Scientist: The target is the bacterial thiamine biosynthesis protein ThiS: MKLTVKLIGPLIYEGGFSEKALTLPGPMTAGELSAYVKIDKKRPTIITRNGKAVAAGDQLKDGDRVVISHIYSGG

The starting binder is an antibody Fv: VH: QVQLVQSGAEVKKPGASVKVSCKAFGYTFTDYVIHWVRQAPGQGLEWVGWIKPYSGNTKYAQKFQGRVTMTRDTSISTAYMELSRLRSDDTAVYYCARVDDYDGDLYLAVWGQGTMVTVSS VL: DIQMTQSPSSVSASVGDRVTIACRASQDIGTDVNWYQQRPGKAPQLLIYAASRLQSGVPSRFSGSGSGTDFTLTINSLQPEDFATYYCQQYSDLPFTFGGGTKLEIK

In silico complex, binder last:
Amino acid sequence: MKLTVKLIGPLIYEGGFSEKALTLPGPMTAGELSAYVKIDKKRPTIITRNGKAVAAGDQLKDGDRVVISHIYSGG
Amino acid sequence: QVQLVQSGAEVKKPGASVKVSCKAFGYTFTDYVIHWVRQAPGQGLEWVGWIKPYSGNTKYAQKFQGRVTMTRDTSISTAYMELSRLRSDDTAVYYCARVDDYDGDLYLAVWGQGTMVTVSS
Amino acid sequence: DIQMTQSPSSVSASVGDRVTIACRASQDIGTDVNWYQQRPGKAPQLLIYAASRLQSGVPSRFSGSGSGTDFTLTINSLQPEDFATYYCQQYSDLPFTFGGGTKLEIK
Repeated sequence: MKLTVKLIGPLIYEGGFSEKALTLPGPMTAGELSAYVKIDKKRPTIITRNGKAVAAGDQLKDGDRVVISHIYSGG
Repeated sequence: QVQLVQSGAEVKKPGASVKVSCKAFGYTFTDYVIHWVRQAPGQGLEWVGWIKPYSGNTKYAQKFQGRVTMTRDTSISTAYMELSRLRSDDTAVYYCARVDDYDGDLYLAVWGQGTMVTVSS
Repeated sequence: DIQMTQSPSSVSASVGDRVTIACRASQDIGTDVNWYQQRPGKAPQLLIYAASRLQSGVPSRFSGSGSGTDFTLTINSLQPEDFATYYCQQYSDLPFTFGGGTKLEIK
């Protein structure tokens, strides 16, 4: 499964990249992808699939553009 | 007062190594990423890489991969950049800078004073 | 890599003039641009972040605008202390990259 992942703001320091095309070993949910790219689960995130917010359990598809960002509560 | 203070100027011969220090004051050192940026005389700014002081994780610009090593000592709130196999085009001022973030935006708000490294035979 | 192209490379202007410095990204970067001022012999200082947000303590004669690929820094009513080199910098993608700089000379 091939998709593009973009990390927003300070997440680039967790994942070690800002945008990357990935070839995954198989099907993954949004939450599984976040773990695969080494995003720390302790701080909540928003994940979008092709511009639409998704839940961690939602399935990803070949060719998706996935964006991961933190949720900012204070500002 | 939040501040980054760098080690003094260095003069080196080609083939040598240099290690520049960057000591943090007035904030929790392990909470912020440190970037290294250099500037050759009369030239623009060039990103070298970053270090995450909490974990020691680093990322280097491809140009420097294999020649640069960034480390830190959290007990004295100090980041280091070591550049090996120096050549004349490594002559530059080397800056450390702290990354601040706000609502996902990243910017270099606090800079060290710079360390001049001169490489000449 | 995202290339940041600044223009002009230098400009000479008088006190009181309005100066505009342009920065163009090689791809769409939204508003992920910072502007820095570097006075001779000094470290850079942040002026503008997120394309248009003025950093605290920066005089209101400085402003930034743009999104996508085209960005500007504007100095209204140029002052003698504005003699410096100005850099744009993108943070949308690694490696973070800077424009080549614009040297502002006061006549």

How does it sit?

Colleague: The structures and outcomes here are a model's predictions, plausible but unverified by measurement. HC and LC mark the binder's heavy and light chains, each numbered sequentially.

HC V33, H35, W50, V99 and L106 surround the target's helical Y13, with HC H35 hydrogen-bonding to it. HC L106 also covers target G9, P10 and I12, and LC F96 meets that I12 too. LC S92, D93 and L94 lie along target K6, F17 and S18.

Scientist: Trial 1 is HC D101E/D105Q. D101 rests against target P10, while D105 has no lasting contact. Which way does predicted binding move?

Colleague: Upward, so this becomes the current lead. HC E101 still meets target P10, and HC Q105 stays free. HC K52 gains packing and a backbone hydrogen bond at target Y13, HC G104 loses its bond to target Y72, and target I12 trades HC L106 for LC L94. The interface may settle differently, but neither swap can be credited alone.

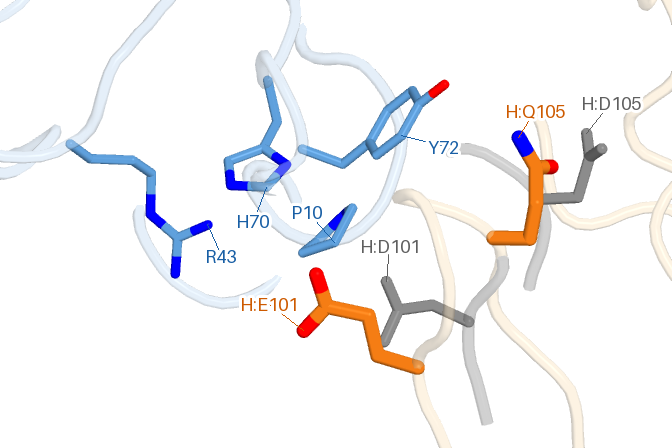
HC D101E/D105Q with target P10, R43, H70 and Y72; old side chains are gray, new ones orange and target residues blue. Dashes in these pictures mark polar contacts in a single prediction; the text counts only contacts that most of the models share.

Scientist: Trial 2, HC V33K/W50Y, changes two residues touching target Y13. Should we expect improvement?

Colleague: No, expect a steep decline. The model finds no reliable placement. A charged lysine may suit the aromatic ring poorly, and tyrosine offers less surface than tryptophan.

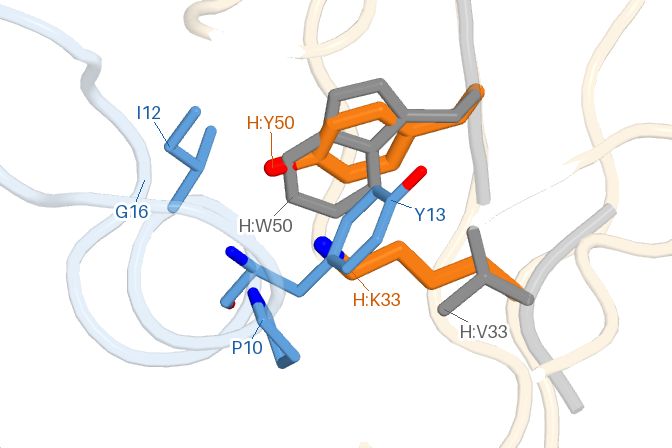
HC V33K/W50Y overlaid on the earlier pose, with target P10, I12, Y13 and G16.

Scientist: Trial 3 is LC D93L. The aspartate forms a salt bridge with target K6, touches S18 and sits near E19. Does the swap tend to improve or spoil binding?

Colleague: It is predicted to improve it, and is kept. Leucine retains the target S18 contact, though the salt bridge goes, as does LC S92's backbone bond to target K6. Relieving repulsion from target E19 probably outweighs those losses.

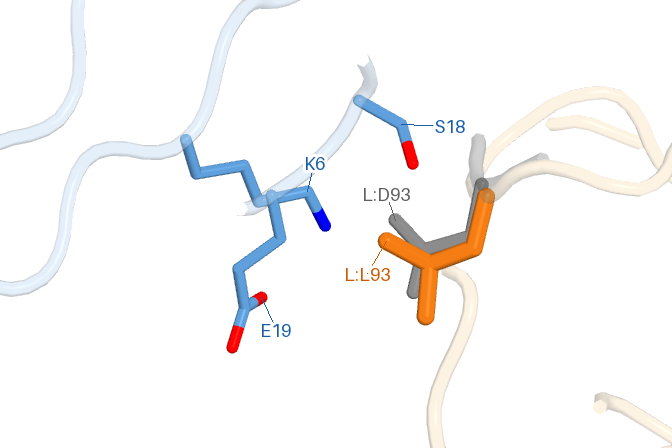
LC D93L with target K6, S18 and E19.

Scientist: Trial 4 is HC G104L with LC L94Y. The glycine grazes target G9, P10 and Y72; the leucine nestles against target I12, F17 and S18, its backbone bonding to S18. True or false: predicted binding weakens.

Colleague: True, and greatly. No dependable pose emerges. Both swaps add bulk, so either could crowd the interface.

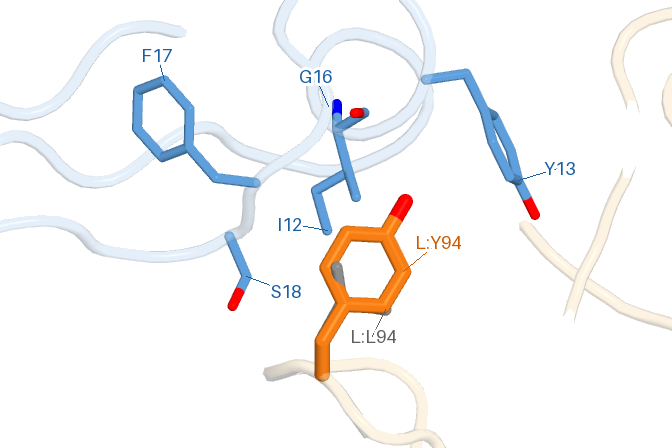
LC L94Y overlaid on the earlier pose, with target I12, F17 and S18.

Scientist: Trial 5, LC S92N, replaces a serine that hydrogen-bonds to target K6. Which way does modelled affinity move?

Colleague: Sharply downward, with the placement uncertain. Asparagine can also form hydrogen bonds, so the contacts don't explain this.

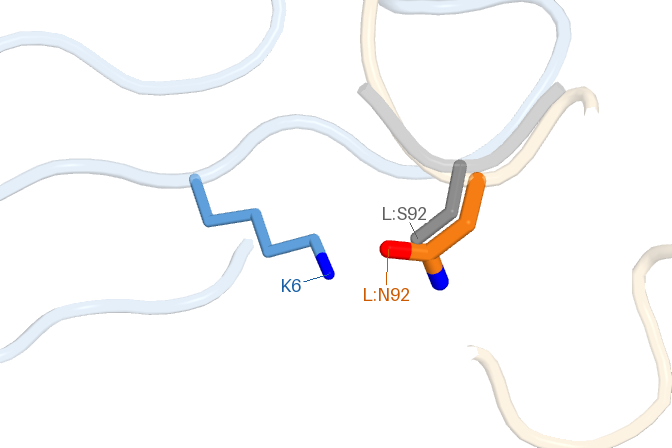
LC S92N overlaid on the earlier pose, with target K6.

Scientist: Trial 6 is LC L94N, changing only the leucine against target I12, F17 and S18. What is the expected affinity change?

Colleague: A large decrease, with no convincing pose. A polar amide probably cannot replace leucine against the hydrophobic target I12 and F17.

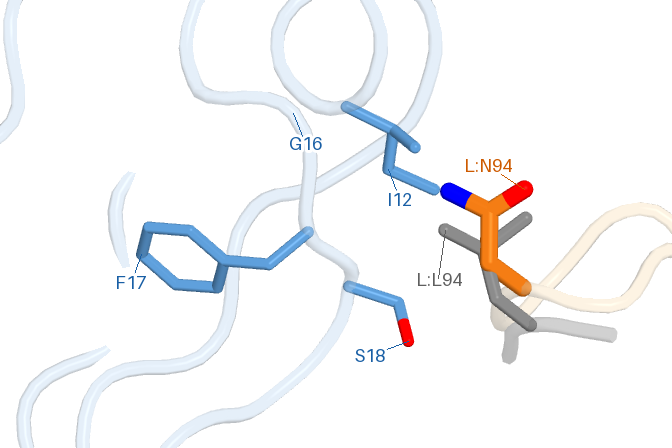
LC L94N overlaid on the earlier pose, with target I12, F17 and S18.

Scientist: Trial 7 pairs HC V99F with LC L94R, replacing a valine against target Y13 and that same leucine. Where does predicted binding go?

Colleague: Far downward, and the model cannot place the binder reliably. Arginine brings charge to a hydrophobic patch, while phenylalanine may crowd target Y13. Either could be responsible.

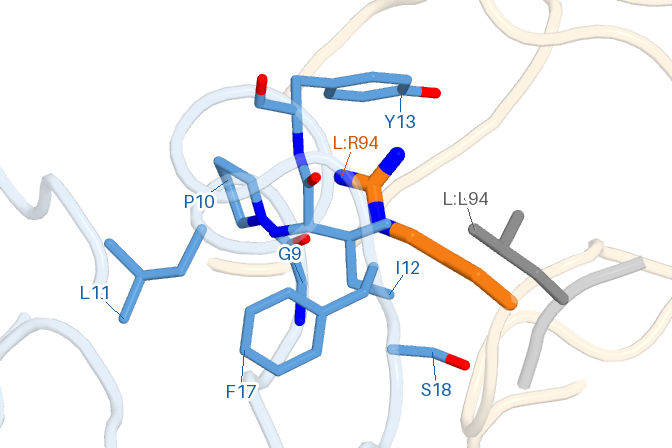
LC L94R overlaid on the earlier pose, with target I12, Y13, F17 and S18.

Scientist: Trial 8 is HC D103Y with LC L94S. The aspartate only brushes target Y72 and S73; the leucine covers target I12, F17 and S18. Should we expect a better binder?

Colleague: No, expect a much poorer one, with no settled pose. Serine probably leaves the hydrophobic patch uncovered, consistent with trial 6, though the tyrosine may contribute.

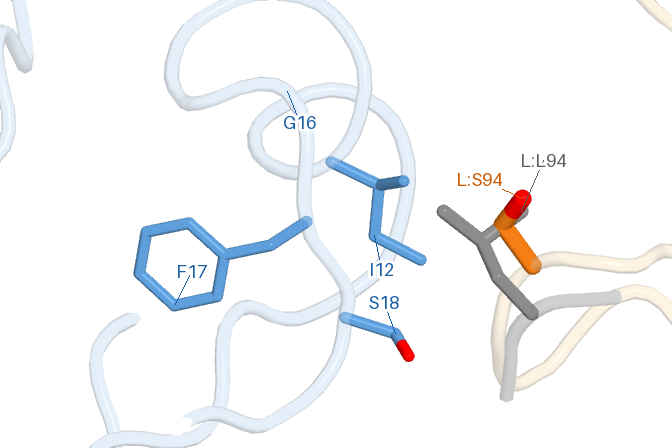
LC L94S overlaid on the earlier pose, with target I12, F17 and S18.

Scientist: Trial 9 is HC V33H/G104I/L106Y. V33 meets target Y13, G104 skims target G9, P10 and Y72, and L106 covers target G9, P10 and Y13. Does this help or harm binding?

Colleague: It is predicted to harm it severely. There is no trustworthy pose to inspect, but the larger side chains may not fit around the target helix.

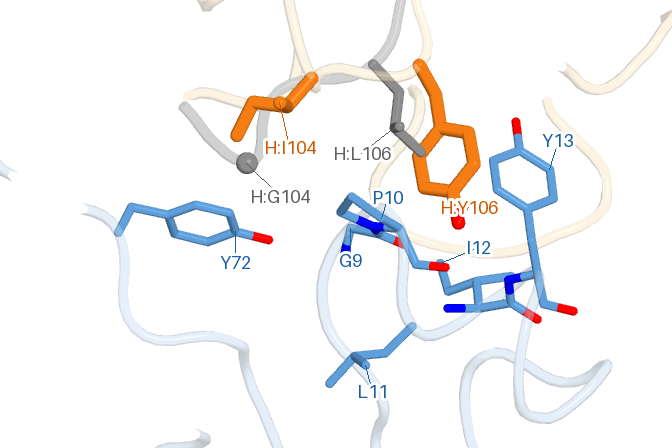
HC G104I/L106Y overlaid on the earlier pose, with target G9, P10, Y13 and Y72.

Scientist: Trial 10 combines HC K59Y with LC D32E/S92N. The lysine bonds to target G16's backbone, the aspartate has no stable contact, and the serine bonds to target K6. True or false: modelled binding weakens.

Colleague: False, it is predicted to strengthen, and all three swaps join the current lead. HC Y59 grazes target G16, LC E32 grazes target I8 and G9, and LC N92 bonds to target K6 through both backbone and side chain. That grip may help, but LC S92N alone fares badly, so any benefit seems to depend on its companions.

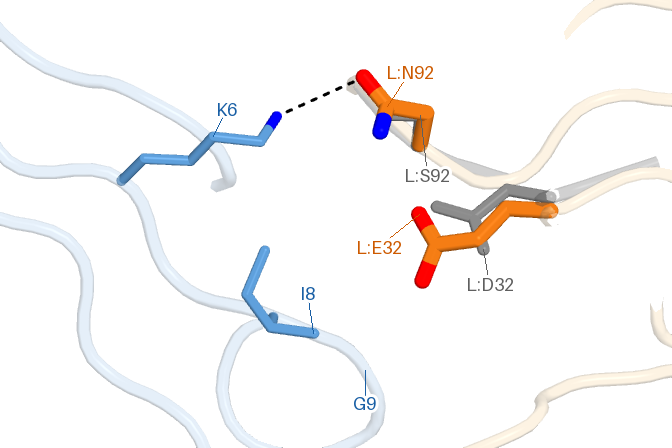
LC D32E/S92N with target K6, I8 and G9.

Scientist: Trial 11 is HC G104L with LC E32Y/N92S. The glycine lightly touches target G9, P10 and Y72, and the LC residues sit as you just described. Which way does computed affinity move?

Colleague: Steeply downward. HC L104 reaches target H70, LC Y32 meets target I8, and LC S92 keeps the bonds to target K6. However, HC K52 loses its bond to target Y13's backbone. The added bulk may shift the binder, making new contacts at the expense of a central one.

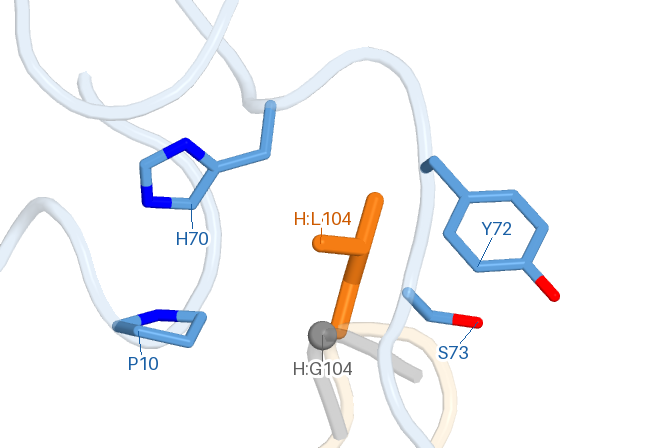
HC G104L with target P10, H70, Y72 and S73.

Scientist: Trial 12 is HC Y54N/L108F. Neither old residue consistently touches the target. What affinity change is expected?

Colleague: An increase, and both swaps carry forward. Neither new residue makes steady contact either, so the contacts offer no explanation. An indirect effect on loop shape is possible.

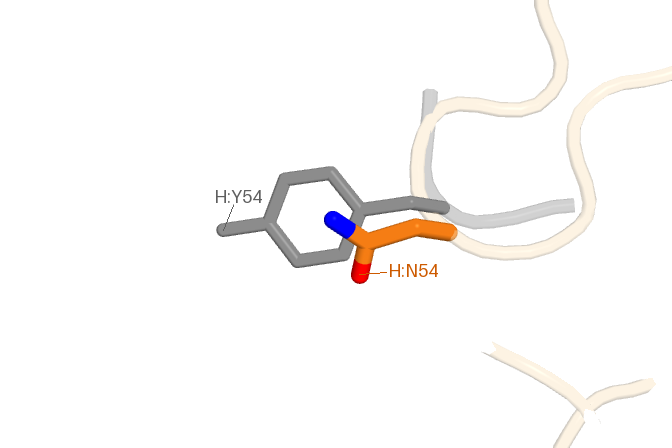
HC Y54N, with no target residue near enough to draw.

Scientist: Trial 13, HC V33E, replaces a valine beside target Y13. Which direction does predicted binding take?

Colleague: Downward. Glutamate still touches target Y13, but HC V99 no longer does, and target I12 exchanges LC L94 for HC W50 and L106. A charge here probably disturbs the largely nonpolar pocket.

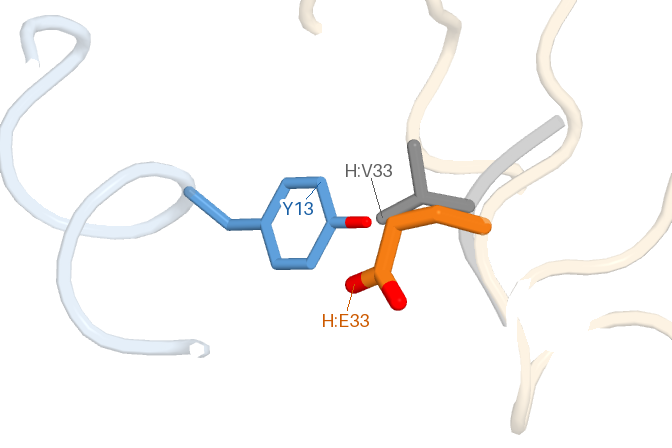
HC V33E with target Y13.

Scientist: Trial 14 is HC E101L with LC N92W/L93S. The glutamate rests on target P10, the asparagine bonds to target K6, and the leucine now lies against target E19. Should we expect a gain?

Colleague: No, expect a large decline. HC L101 still meets target P10. LC W92 lies against target K6 and I8, keeping the backbone bond but losing the side-chain one, and LC S93 only skims target K6 and S18. Those LC losses may be the cause, though no swap is isolated.

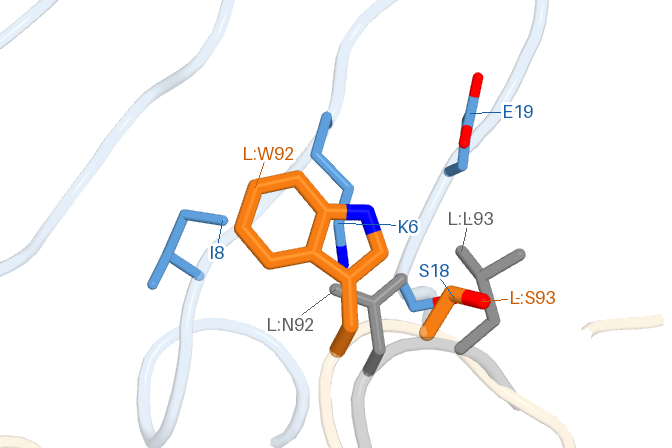
LC N92W/L93S with target K6, I8, S18 and E19.

Scientist: Trial 15 is HC Y59L with LC L93I. In the current lead, the tyrosine rests on target G16 and the leucine on target E19. Does this improve or spoil predicted binding?

Colleague: It seems to do neither, so the current lead stays. HC L59 only brushes target G16, and LC N92 loses its side-chain bond to target K6. Meanwhile, LC I93 touches target K6 and E19, and HC W50 and L106 pick up target I12. Gains and losses plausibly cancel.

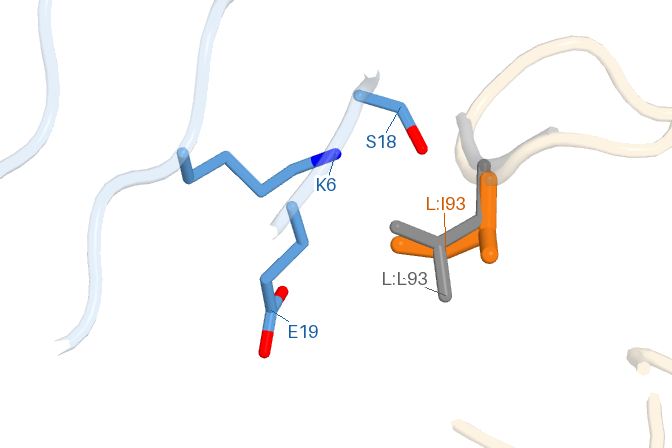
LC L93I with target K6, S18 and E19.

Scientist: Trial 16 is HC L106Y with LC N92L/L93D. HC L106 covers target G9, P10 and Y13, LC N92 bonds to target K6, and LC L93 meets target E19. True or false: expected binding is weaker.

Colleague: True, by a wide margin, and no reliable pose remains. Tyrosine may crowd the helix, leucine's side chain cannot hydrogen-bond, and aspartate may repel target E19.

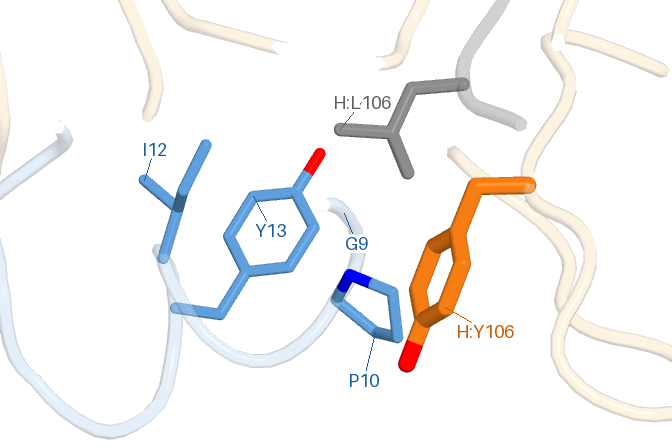
HC L106Y with target G9, P10, I12 and Y13.

Scientist: Trial 17 is HC K52Y with LC L93D. The lysine lies against target Y13 and bonds to its backbone; the leucine touches target E19. Which way does predicted affinity go?

Colleague: Far downward. HC Y52 scarcely reaches target Y13, LC D93 bonds to target S18, and LC N92 loses its side-chain bond to target K6. Losing the lysine's hold and returning an acid near target E19 could both hurt.

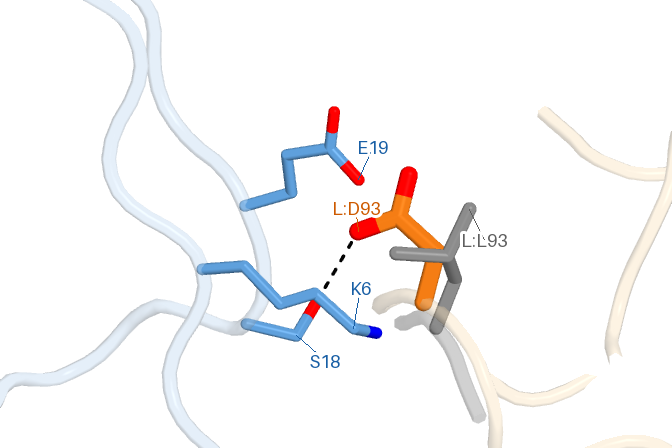
LC L93D with target K6, S18 and E19.

Scientist: Which design is best overall?

Colleague: The one from trial 12, carrying HC Y54N/K59Y/D101E/D105Q/L108F and LC D32E/S92N/D93L. Its interface is confidently modelled, and it is predicted to bind far better than the start.

Its sequence is: VH: QVQLVQSGAEVKKPGASVKVSCKAFGYTFTDYVIHWVRQAPGQGLEWVGWIKPNSGNTYYAQKFQGRVTMTRDTSISTAYMELSRLRSDDTAVYYCARVDEYDGQLYFAVWGQGTMVTVSS VL: DIQMTQSPSSVSASVGDRVTIACRASQDIGTEVNWYQQRPGKAPQLLIYAASRLQSGVPSRFSGSGSGTDFTLTINSLQPEDFATYYCQQYNLLPFTFGGGTKLEIK

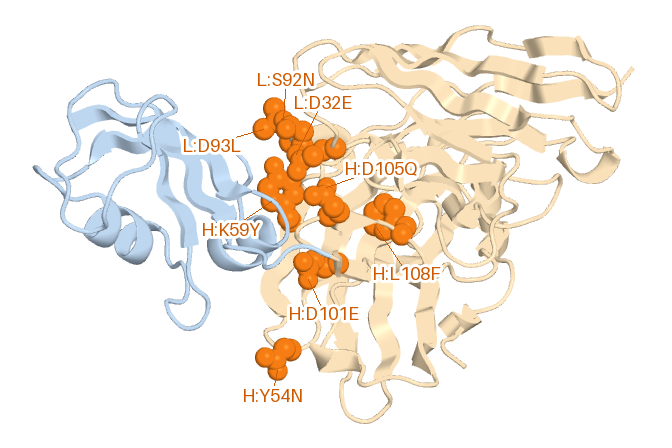
The final complex, with the target pale blue, the binder pale orange and side chains that differ from the start as orange spheres.

Scientist: What does this target want from a binder?

Colleague: The predictions favor a snug, largely nonpolar pocket for target Y13: compact HC V33 and V99, aromatic HC W50 and aliphatic HC L106, with hydrogen bonds from HC H35 and K52. HC E101 and L106 cover neighbouring target P10.

They also favor leucine at LC 94 against target I12 and F17, supported by LC F96. LC 93 suits a hydrophobic residue near target E19, leucine or perhaps isoleucine. LC 92 suits a small hydrogen-bonding partner for target K6, although asparagine is favored only alongside the swaps that accompany it.

They argue against charge at HC 33, an acid at LC 93 and polar replacements at LC 94. Bulk at HC 104 and tyrosine at HC 106 also look risky, though that evidence comes only from combined swaps.